Scientist: A single phenylalanine stands out among the leucines, alanines and charged residues of this helical site on a DUF4398 domain-containing protein from a Bacteroidales bacterium.

The target sequence is: MKRFILMITFVIIASTAASAQDDYAKRKAEGYIREAESYQSKADSYRREAQSYLNDAARYLREMEYYKDRNDLGRAQTQQKYADQAFENCRTKLRYAAEYEDKAAQYLRWAADALRK

The starting minibinder, 64 residues long, is: DDRDRIRDRLRRLFSSGNASDLAEALAELREAVRNTDKIPTRELDGALAAYLDFLDDLRRRRRR

Modelled complex:
């Protein structure tokens, strides 16, 4: 996503004509790109949170196996519950990230439209 | 289509039914989430949902 935004930015700047109307369209498109970058940054933050929860889930599953191997089924079940909670939190953060990515994509579409006129 | 490739790879790994394949699948998901350039976030959510469904199925079979 970040590479895609950067690539679109270079294409828009390189392809913009130098007329006064083209300068206005370029400035409008640059504003939309800045908004897209802001939303993408928030999406990246939520994706990092999801990564942290997924790391937690992996750790809880390893601890669950440790307790199962020792025949401590009570503690194994507790670790499984923590893993399940971490997985659910991970899914929630991925959904938030995807919503912000959708907003970033919409602003990029508006930037492209601004340059066509 | 990267979403279909991930889902199919997870399905193949889970068809074996062993714990080593589950750990490998989770490691692939962790790397895919970390690598923002390769896989869209919405596909990762779908892949994680598929992983959890297969994990639940495996747990049900192995309780006996």
């Amino acid at each position: 996503m970040k590479r895609f935004i950067l690539m679109i930015t270079f294409v828009i700047i390189a392809s913009t004509a130098a007329s006064a109307q083209d300068d206005y369209a370029k400035r409008k498109a640059e504003g939309y790109i800045r908004e897209a970058e802001s939303y993408q940054s928030k999406a990246d933050s939520y994706r990092r949170e999801a990564q942290s929860y997924l790391n937690d889930a992996a750790r809880y599953l390893r601890e669950m196996e440790y307790y199962k191997d020792r025949n401590d089924l009570g503690r194994a079940q507790t670790q499984q519950k923590y893993a399940d909670q971490a997985f659910e939190n991970c899914r929630t953060k991925l959904r938030y990230a995807a919503e912000y990515e959708d907003k970033a994509a919409q602003y990029l579409r508006w930037a492209a439209d601004a340059l066509r006129k | 289509d990267d979403r279909d490739r991930i889902r199919d790879r997870l399905r193949r790994l889970f068809s074996s039914g062993n714990a080593s394949d589950l750990a490998e699948a989770l490691a692939e998901l962790r790397e895919a989430v970390r690598n923002t350039d390769k896989i869209p976030t919405r596909e990762l959510d779908g892949a994680l949902a598929a992983y959890l469904d297969f994990l639940d199925d495996l747990r049900r079979r192995r309780r006996r």

Colleague: Every structure and outcome we discuss is a model's prediction, plausible but unverified by measurement. The starting binder has no reliable placement on the target. Each design makes swaps in the best binder so far, which we call the parent sequence.

Scientist: Take T41W+A49Q, in the binder's third helix, where neither old residue has a dependable contact. Is that bad news for binding?

Colleague: Yes, the prediction is worse, so the parent stays. The binder still finds no settled position, which leaves no contacts to explain the decline.

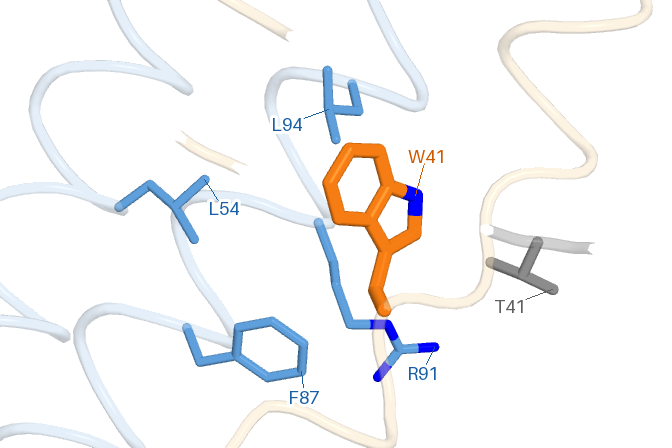
T41W near target Leu54, Phe87, Arg91 and Leu94, with the old binder overlaid on the new pose, the old side chain gray, the new one orange and target residues blue. These views use one predicted model apiece and draw its polar contacts as dashes; some don't hold up in repeat predictions, and the text doesn't count them.

Scientist: Binder Thr36 and Leu55 also lack dependable contacts. Is the T36F+L55R design a weaker or stronger partner?

Colleague: Stronger, the model suggests, and it becomes the parent sequence. Phe36, on the second helix, lies against target Arg47, Ala50, Gln51 and Leu54, with a backbone hydrogen bond to Arg47. Arg55 meets target Gln80 and forms a salt bridge with Asp84. An aromatic ring and a charge pair probably anchor opposite ends of the site, though I can't divide the credit.

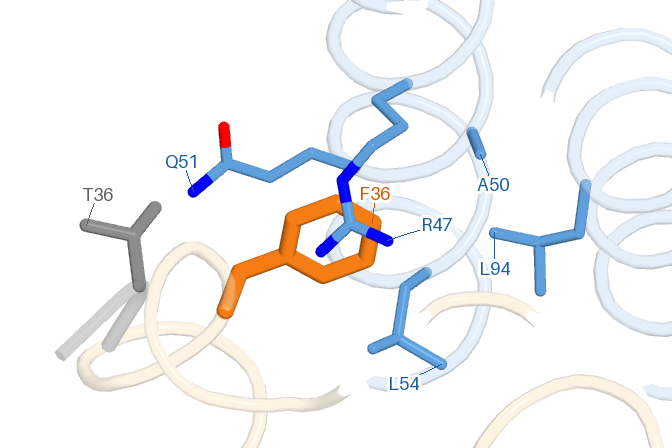
T36F beside target Arg47, Ala50, Gln51 and Leu54, with the old binder overlaid on the new pose.

Scientist: R30Q+F36L replaces that ring and binder Arg30, which sits near the like-charged target Arg62. Is binding lower or higher?

Colleague: Much lower in the prediction, with no reliable pose. Glutamine should ease the repulsion, so I suspect leucine fails to cover the surface the ring did, but either swap could contribute.

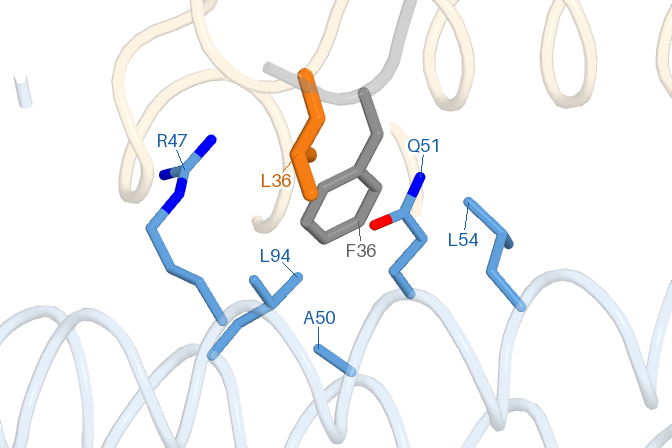
F36L with target Arg47, Ala50, Gln51 and Leu54.

Scientist: L29Y+F36S changes the ring along with binder Leu29, which touches target Leu54, Ala58 and Phe87. How does it rank against the parent sequence?

Colleague: Far below in predicted binding, and its placement becomes uncertain. Serine offers little packing surface, and tyrosine may crowd the nonpolar patch that leucine fits.

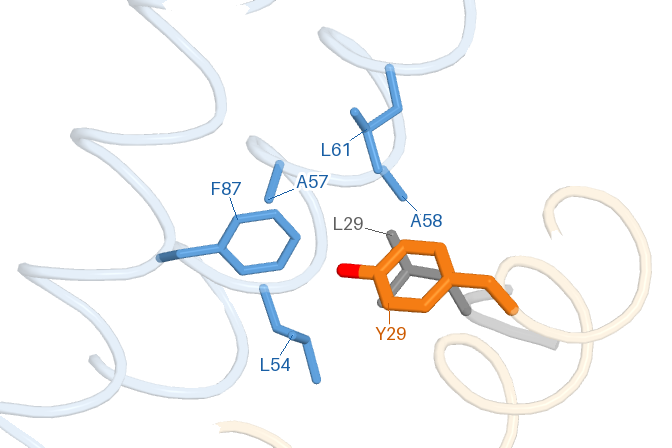
L29Y among target Leu54, Ala58, Leu61 and Phe87.

Scientist: Binder Asp37 only grazes target Arg47, while binder Arg42 rests on target Ala98 and pairs with Asp102. Is D37A+R42H bad news?

Colleague: Yes, very bad for modelled binding, and no clear pose remains. Histidine is shorter than arginine and mostly neutral, so a lost salt bridge is plausible, although D37A may matter too.

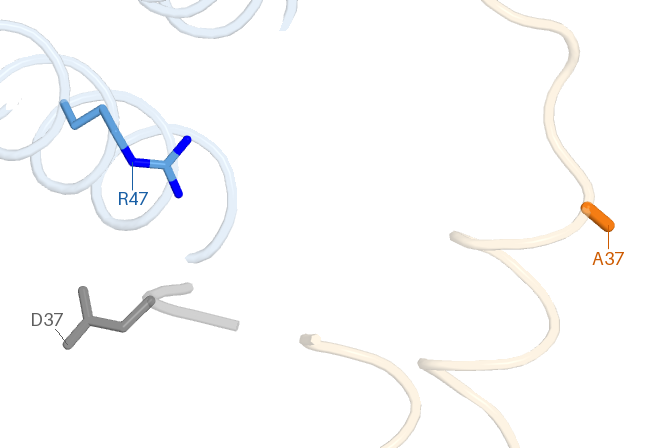
D37A near target Arg47, with the variant overlaid on the earlier pose.

Scientist: Binder Phe14 brushes target Leu61, and binder Leu22 touches target Met64 and Glu65. Does F14K+L22M make a weaker or stronger partner?

Colleague: Apparently neither, as computed, so we keep the parent. Neither new residue holds a steady contact. Binder Leu48 gains target Leu54, while binder Leu29 and Ala49 lose some packing. The two swapped positions probably lie at the margin of the interface.

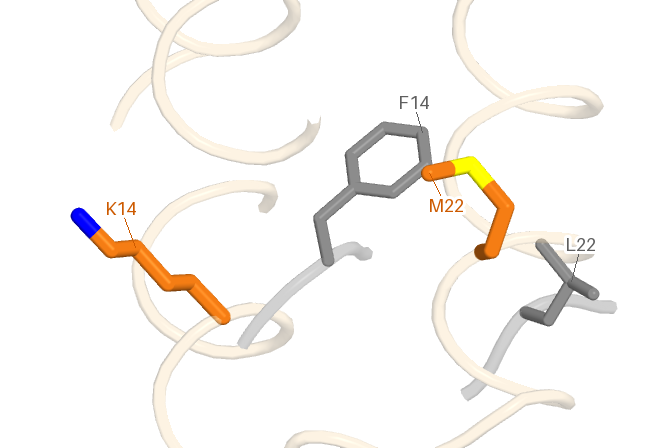
F14K+L22M, with the old binder overlaid on the new pose and no target residue near enough to draw.

Scientist: Binder Val33 touches target Leu54 and Asn55. Binder Thr41 hydrogen-bonds to target Arg47 and Glu101 and sits against Leu94, Ala97 and Ala98. Is binding lower or higher after V33T+T41L?

Colleague: Predicted binding is far lower, without a trustworthy pose. Leucine has no hydroxyl for hydrogen bonding at position 41, and V33T puts a polar group beside a target leucine. Both could hurt.

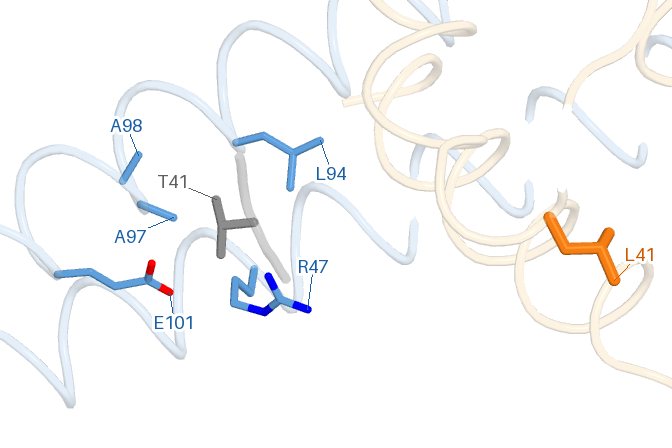
T41L near target Arg47, Leu94, Ala97, Ala98 and Glu101, with the variant overlaid on the earlier pose.

Scientist: R42L alone replaces the arginine that meets target Ala98 and Asp102. Where does it rank?

Colleague: Far below the parent in the model, and the binder loses its defined position. Leucine can't pair with aspartate. Together with the histidine design, that suggests this parent depends on a long, positive side chain here.

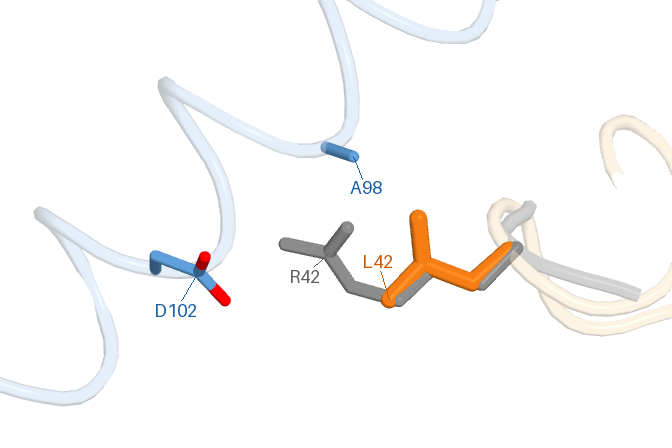
R42L with target Ala98 and Asp102.

Scientist: Binder Leu26 lies against target Leu61, Arg62 and Glu65. Is L26P bad news for binding?

Colleague: Yes, a large predicted loss, with no convincing placement. Proline lacks the backbone amide hydrogen that a helix uses, so it probably distorts the second helix where it faces the target.

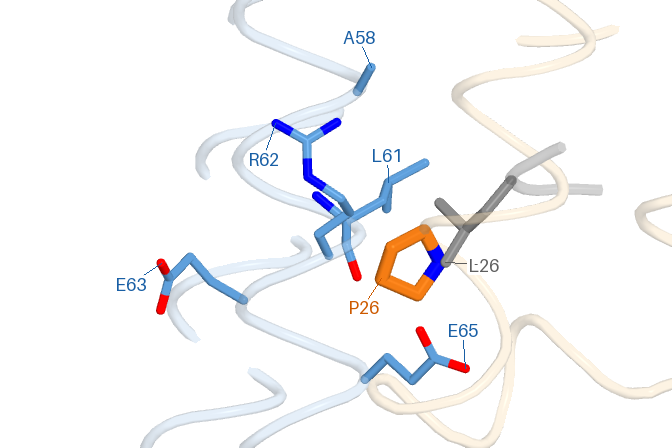
L26P near target Leu61, Arg62 and Glu65, with the variant overlaid on the earlier pose.

Scientist: V33A+A49D changes the valine beside target Leu54 and Asn55 and the alanine against target Arg91. A weaker or stronger partner?

Colleague: Much stronger, by prediction, and this is the new parent sequence. Asp49 forms salt bridges with target Arg91 and Arg95, while Ala33 keeps the Leu54 contact. Elsewhere, binder Arg30 reaches target Ala58, binder Leu48 reaches Leu94, and binder Arg55 pairs with Glu88, though some packing on target Met64 and Glu65 goes. An acid suits those neighboring arginines, and the smaller alanine may let the helices settle closer. Their separate contributions are unknown.

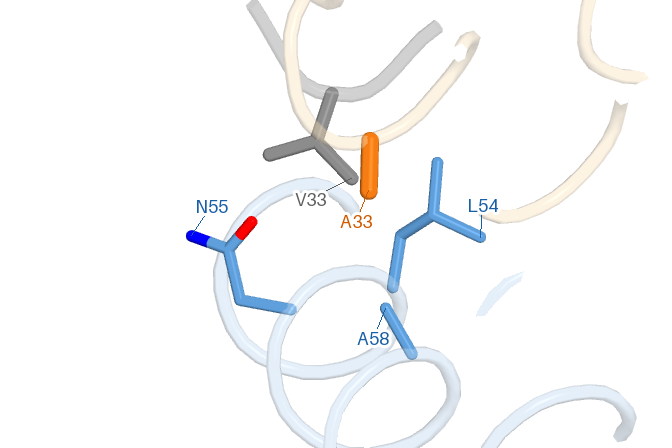
V33A with target Leu54, Asn55 and Ala58.

Scientist: Binder Leu52 rests along target Glu88 and Arg91. Is binding lower or higher after L52F?

Colleague: Lower, as modelled. The ring keeps those neighbors and adds target Phe87, but binder Arg30, Leu48 and Tyr51 lose their packing against target Ala58, Leu94 and Asp84, respectively. The extra bulk seems to gain a local contact at the expense of the wider fit.

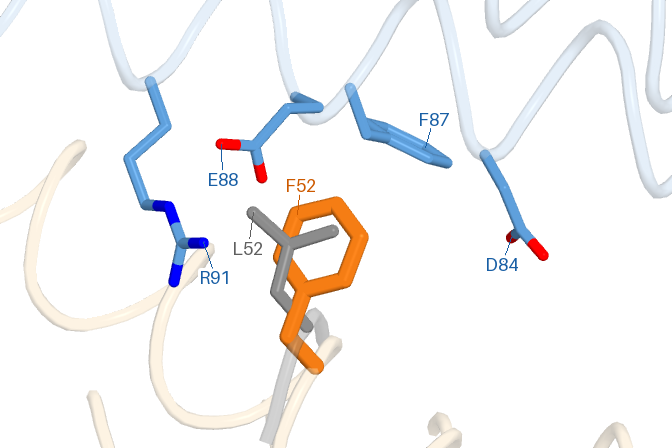
L52F with target Asp84, Phe87, Glu88 and Arg91.

Scientist: Binder Asp21 has no lasting target contact, and Leu26 now touches only target Leu61. How does D21N+L26R rank against the parent?

Colleague: Far below it in expected binding. Arg26 keeps Leu61 and forms a salt bridge with target Glu65, while Asn21 stays out of contact. Binder Arg55 pairs with target Asp84, but binder Leu48 and Tyr51 come away from Leu94 and Asp84. Those losses may outweigh the new charge pairs, though this design alone can't say which swap causes them.

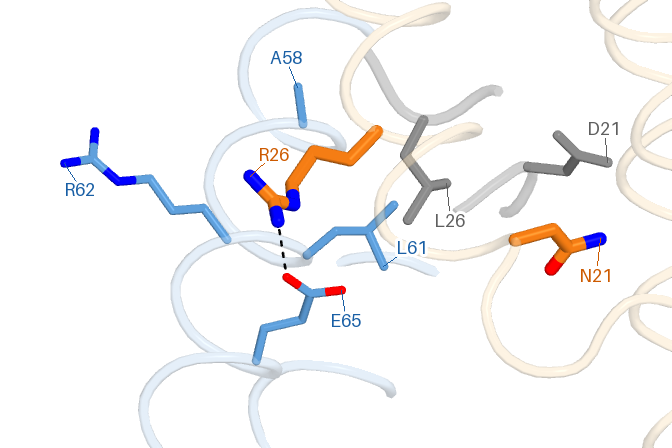
D21N+L26R with target Ala58, Leu61, Arg62 and Glu65, the old binder overlaid on the new pose.

Scientist: Binder Arg30 lies on target Ala58 and Leu61, and binder Leu52 on Glu88 and Arg91. Is R30L+L52F bad news?

Colleague: Yes, predicted binding falls sharply. Leu30 keeps only Ala58, Phe52 again adds target Phe87, and binder Leu48 loses Leu94. The fall exceeds that of L52F alone, which suggests that arginine's reach or charge is useful at position 30.

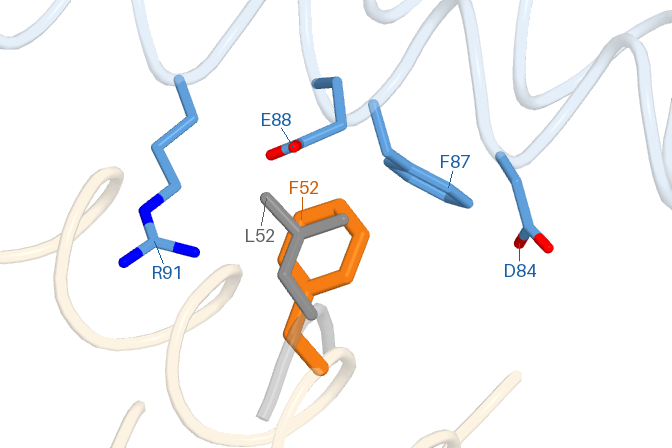
L52F beside target Asp84, Phe87, Glu88 and Arg91.

Scientist: L26R+E43I replaces the leucine on target Leu61 and a glutamate with no stable target contact. Is that a weaker or stronger partner?

Colleague: Much weaker, the model indicates. Arg26 touches Leu61 without a salt bridge, and Ile43 finds no steady partner. Binder Leu48 and Tyr51 again lose packing. The contacts at the swapped positions don't explain a drop this large.

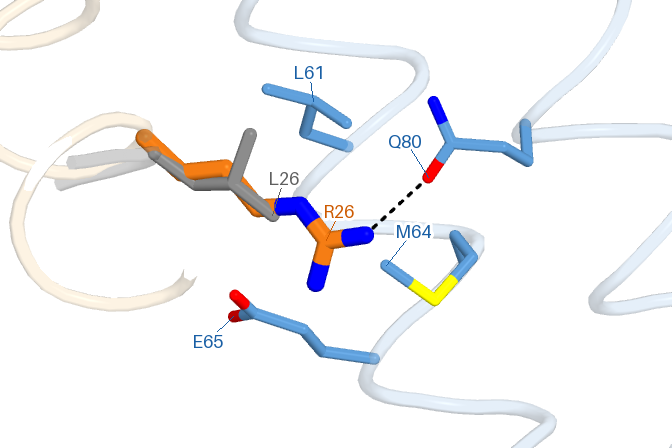
L26R with target Leu61, Met64, Glu65 and Gln80.

Scientist: Binder Leu44 sits against target Leu94. Is binding lower or higher after L44F?

Colleague: Far lower, as computed. Phe44 touches both target Leu54 and Leu94, and other contacts appear, including binder Phe36 with Leu94. However, binder Leu48 loses Leu94 and binder Arg30 loses Ala58. The ring may wedge into the nonpolar center and displace packing that fits better.

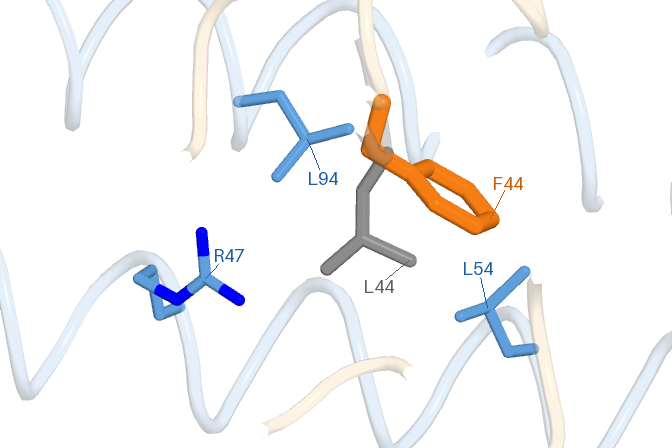
L44F with target Arg47, Leu54 and Leu94.

Scientist: L52F+R61Q changes the leucine along target Glu88 and Arg91, plus binder Arg61, which makes no regular contact. Where does it rank?

Colleague: Below the parent in predicted binding. Phe52 adds target Phe87, and Gln61 stays clear. Binder Tyr51 and Arg55 gain contacts with target Gln80, but the same packing disappears as with L52F alone. The ring is the likely cause, with R61Q changing little.

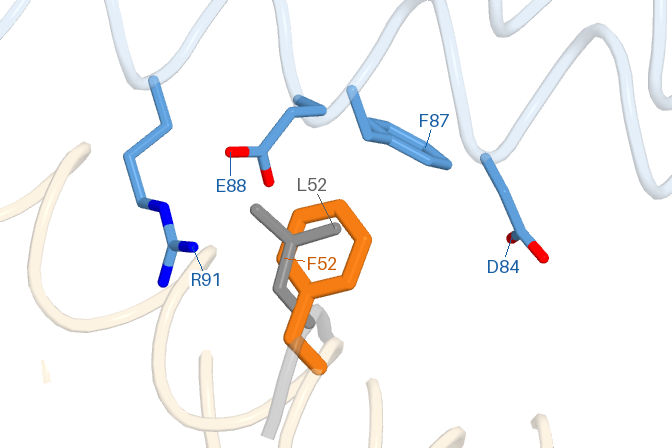
L52F near target Asp84, Phe87, Glu88 and Arg91.

Scientist: Ile39, in a binder loop, makes a backbone hydrogen bond to target Arg47. Is I39M bad news?

Colleague: Yes, the prediction is far worse, and the pose is no longer reliable. Methionine has the same backbone groups, so that bond alone doesn't explain it. Perhaps branched isoleucine holds the loop in shape better than a flexible chain does.

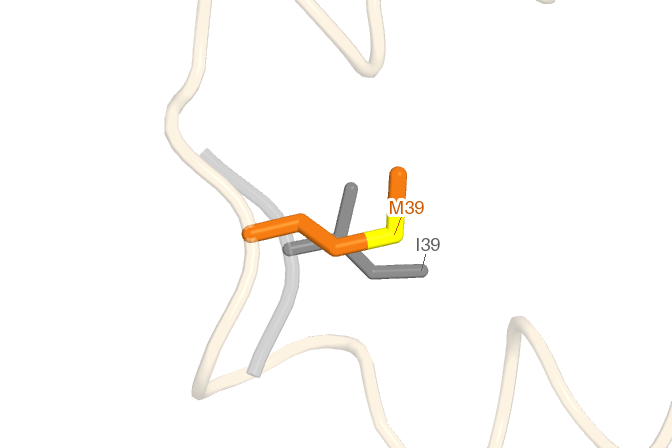
I39M, with no target residue near enough to draw.

Scientist: Binder Phe36 covers target Arg47, Ala50, Gln51 and Leu54, and binder Leu52 meets Glu88 and Arg91. Is the F36I+L52E design weaker or stronger?

Colleague: Much weaker in the model, with no settled placement. Isoleucine lacks the ring's broad face, and glutamate may be repelled by target Glu88. Each design that removes Phe36 loses its pose, although each also carries another swap.

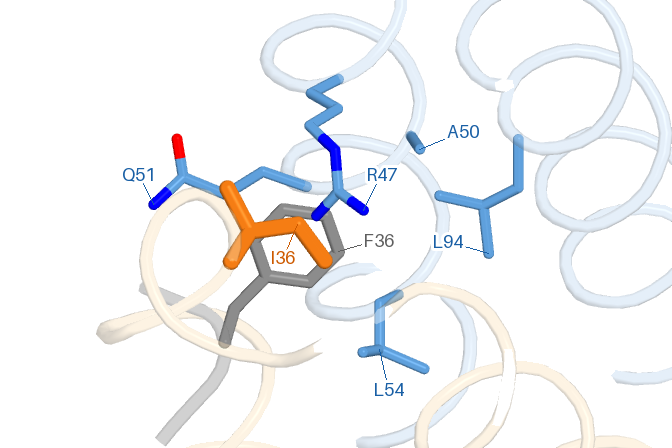
F36I with target Arg47, Ala50, Gln51 and Leu54.

Scientist: L26R by itself replaces the leucine touching target Leu61. Is binding lower or higher?

Colleague: Much higher, by prediction, and the swap is kept. Arg26 lies along target Leu61, Met64 and Glu65 and forms a salt bridge with Glu65. Binder Tyr51 gains a hydrogen bond to target Gln80, while binder Arg55 touches Gln80 and trades its Glu88 salt bridge for one with Asp84. Arginine probably suits this spot because its stem covers nonpolar surface while its tip reaches the acid.

The same swap in the same parent does far worse alongside D21N or E43I, so those companions appear harmful, at least with Arg26 present. Both remove an acid that has no steady target contact, perhaps upsetting the binder's own charge balance or helix stability.

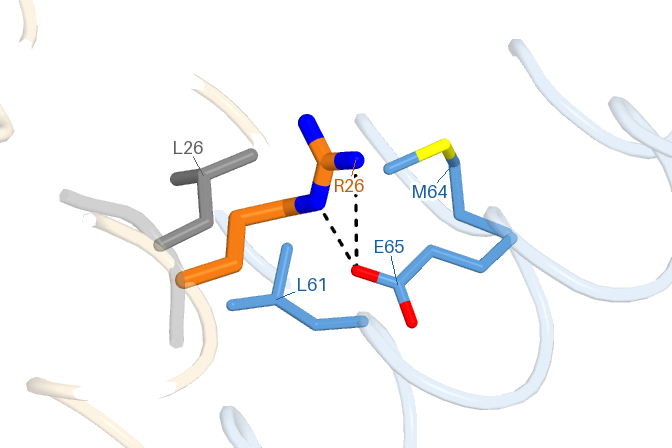
L26R with target Leu61, Met64 and Glu65.

Scientist: Which design is best overall?

Colleague: That one, carrying L26R+V33A+T36F+A49D+L55R. Its predicted binding is far better than the starting binder's, and its interface is modelled with confidence.

Its sequence is: DDRDRIRDRLRRLFSSGNASDLAEARAELREAARNFDKIPTRELDGALDAYLDFRDDLRRRRRR

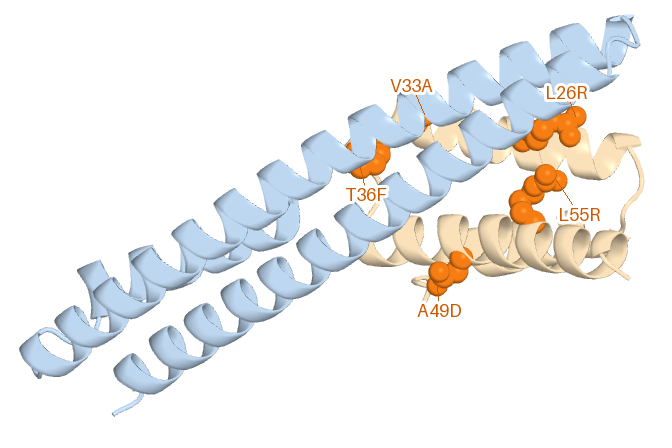
The whole final complex, with the target pale blue, the binder pale orange and side chains that differ from the start as orange spheres.

Scientist: So what does this target want from a binder?

Colleague: The predictions favor two helices with a closely fitted nonpolar center and matching charges around it. In the center, binder Leu29, Leu44, Leu48 and Leu52 cover the stretch around target Phe87 and Leu94, with a small Ala33 against Leu54. At one end, they favor an aromatic Phe36, a branched Ile39 and a hydroxyl-bearing Thr41, all gathered around target Arg47.

For charge, they favor binder acids at 45 and 49, facing the target's Arg91 and Arg95 patch, and binder arginines at 26 and 30 facing Glu65 and at 55 and 59 facing Asp84. Binder Tyr51 adds hydrogen bonds to target Gln80 and Asp84. Positions 45, 48, 51 and 59 are never swapped, so their roles rest on modelled contacts alone. Binder Arg42 looks worth keeping too, although its early salt bridge is absent from the final interface.

The predictions argue against phenylalanine at binder positions 44 and 52, proline at 26, methionine at 39, and removing Asp21 or Glu43 alongside Arg26. A new contact is a poor guide by itself here: several designs that gain one while pulling binder Leu48 off target Leu94 are predicted to bind worse.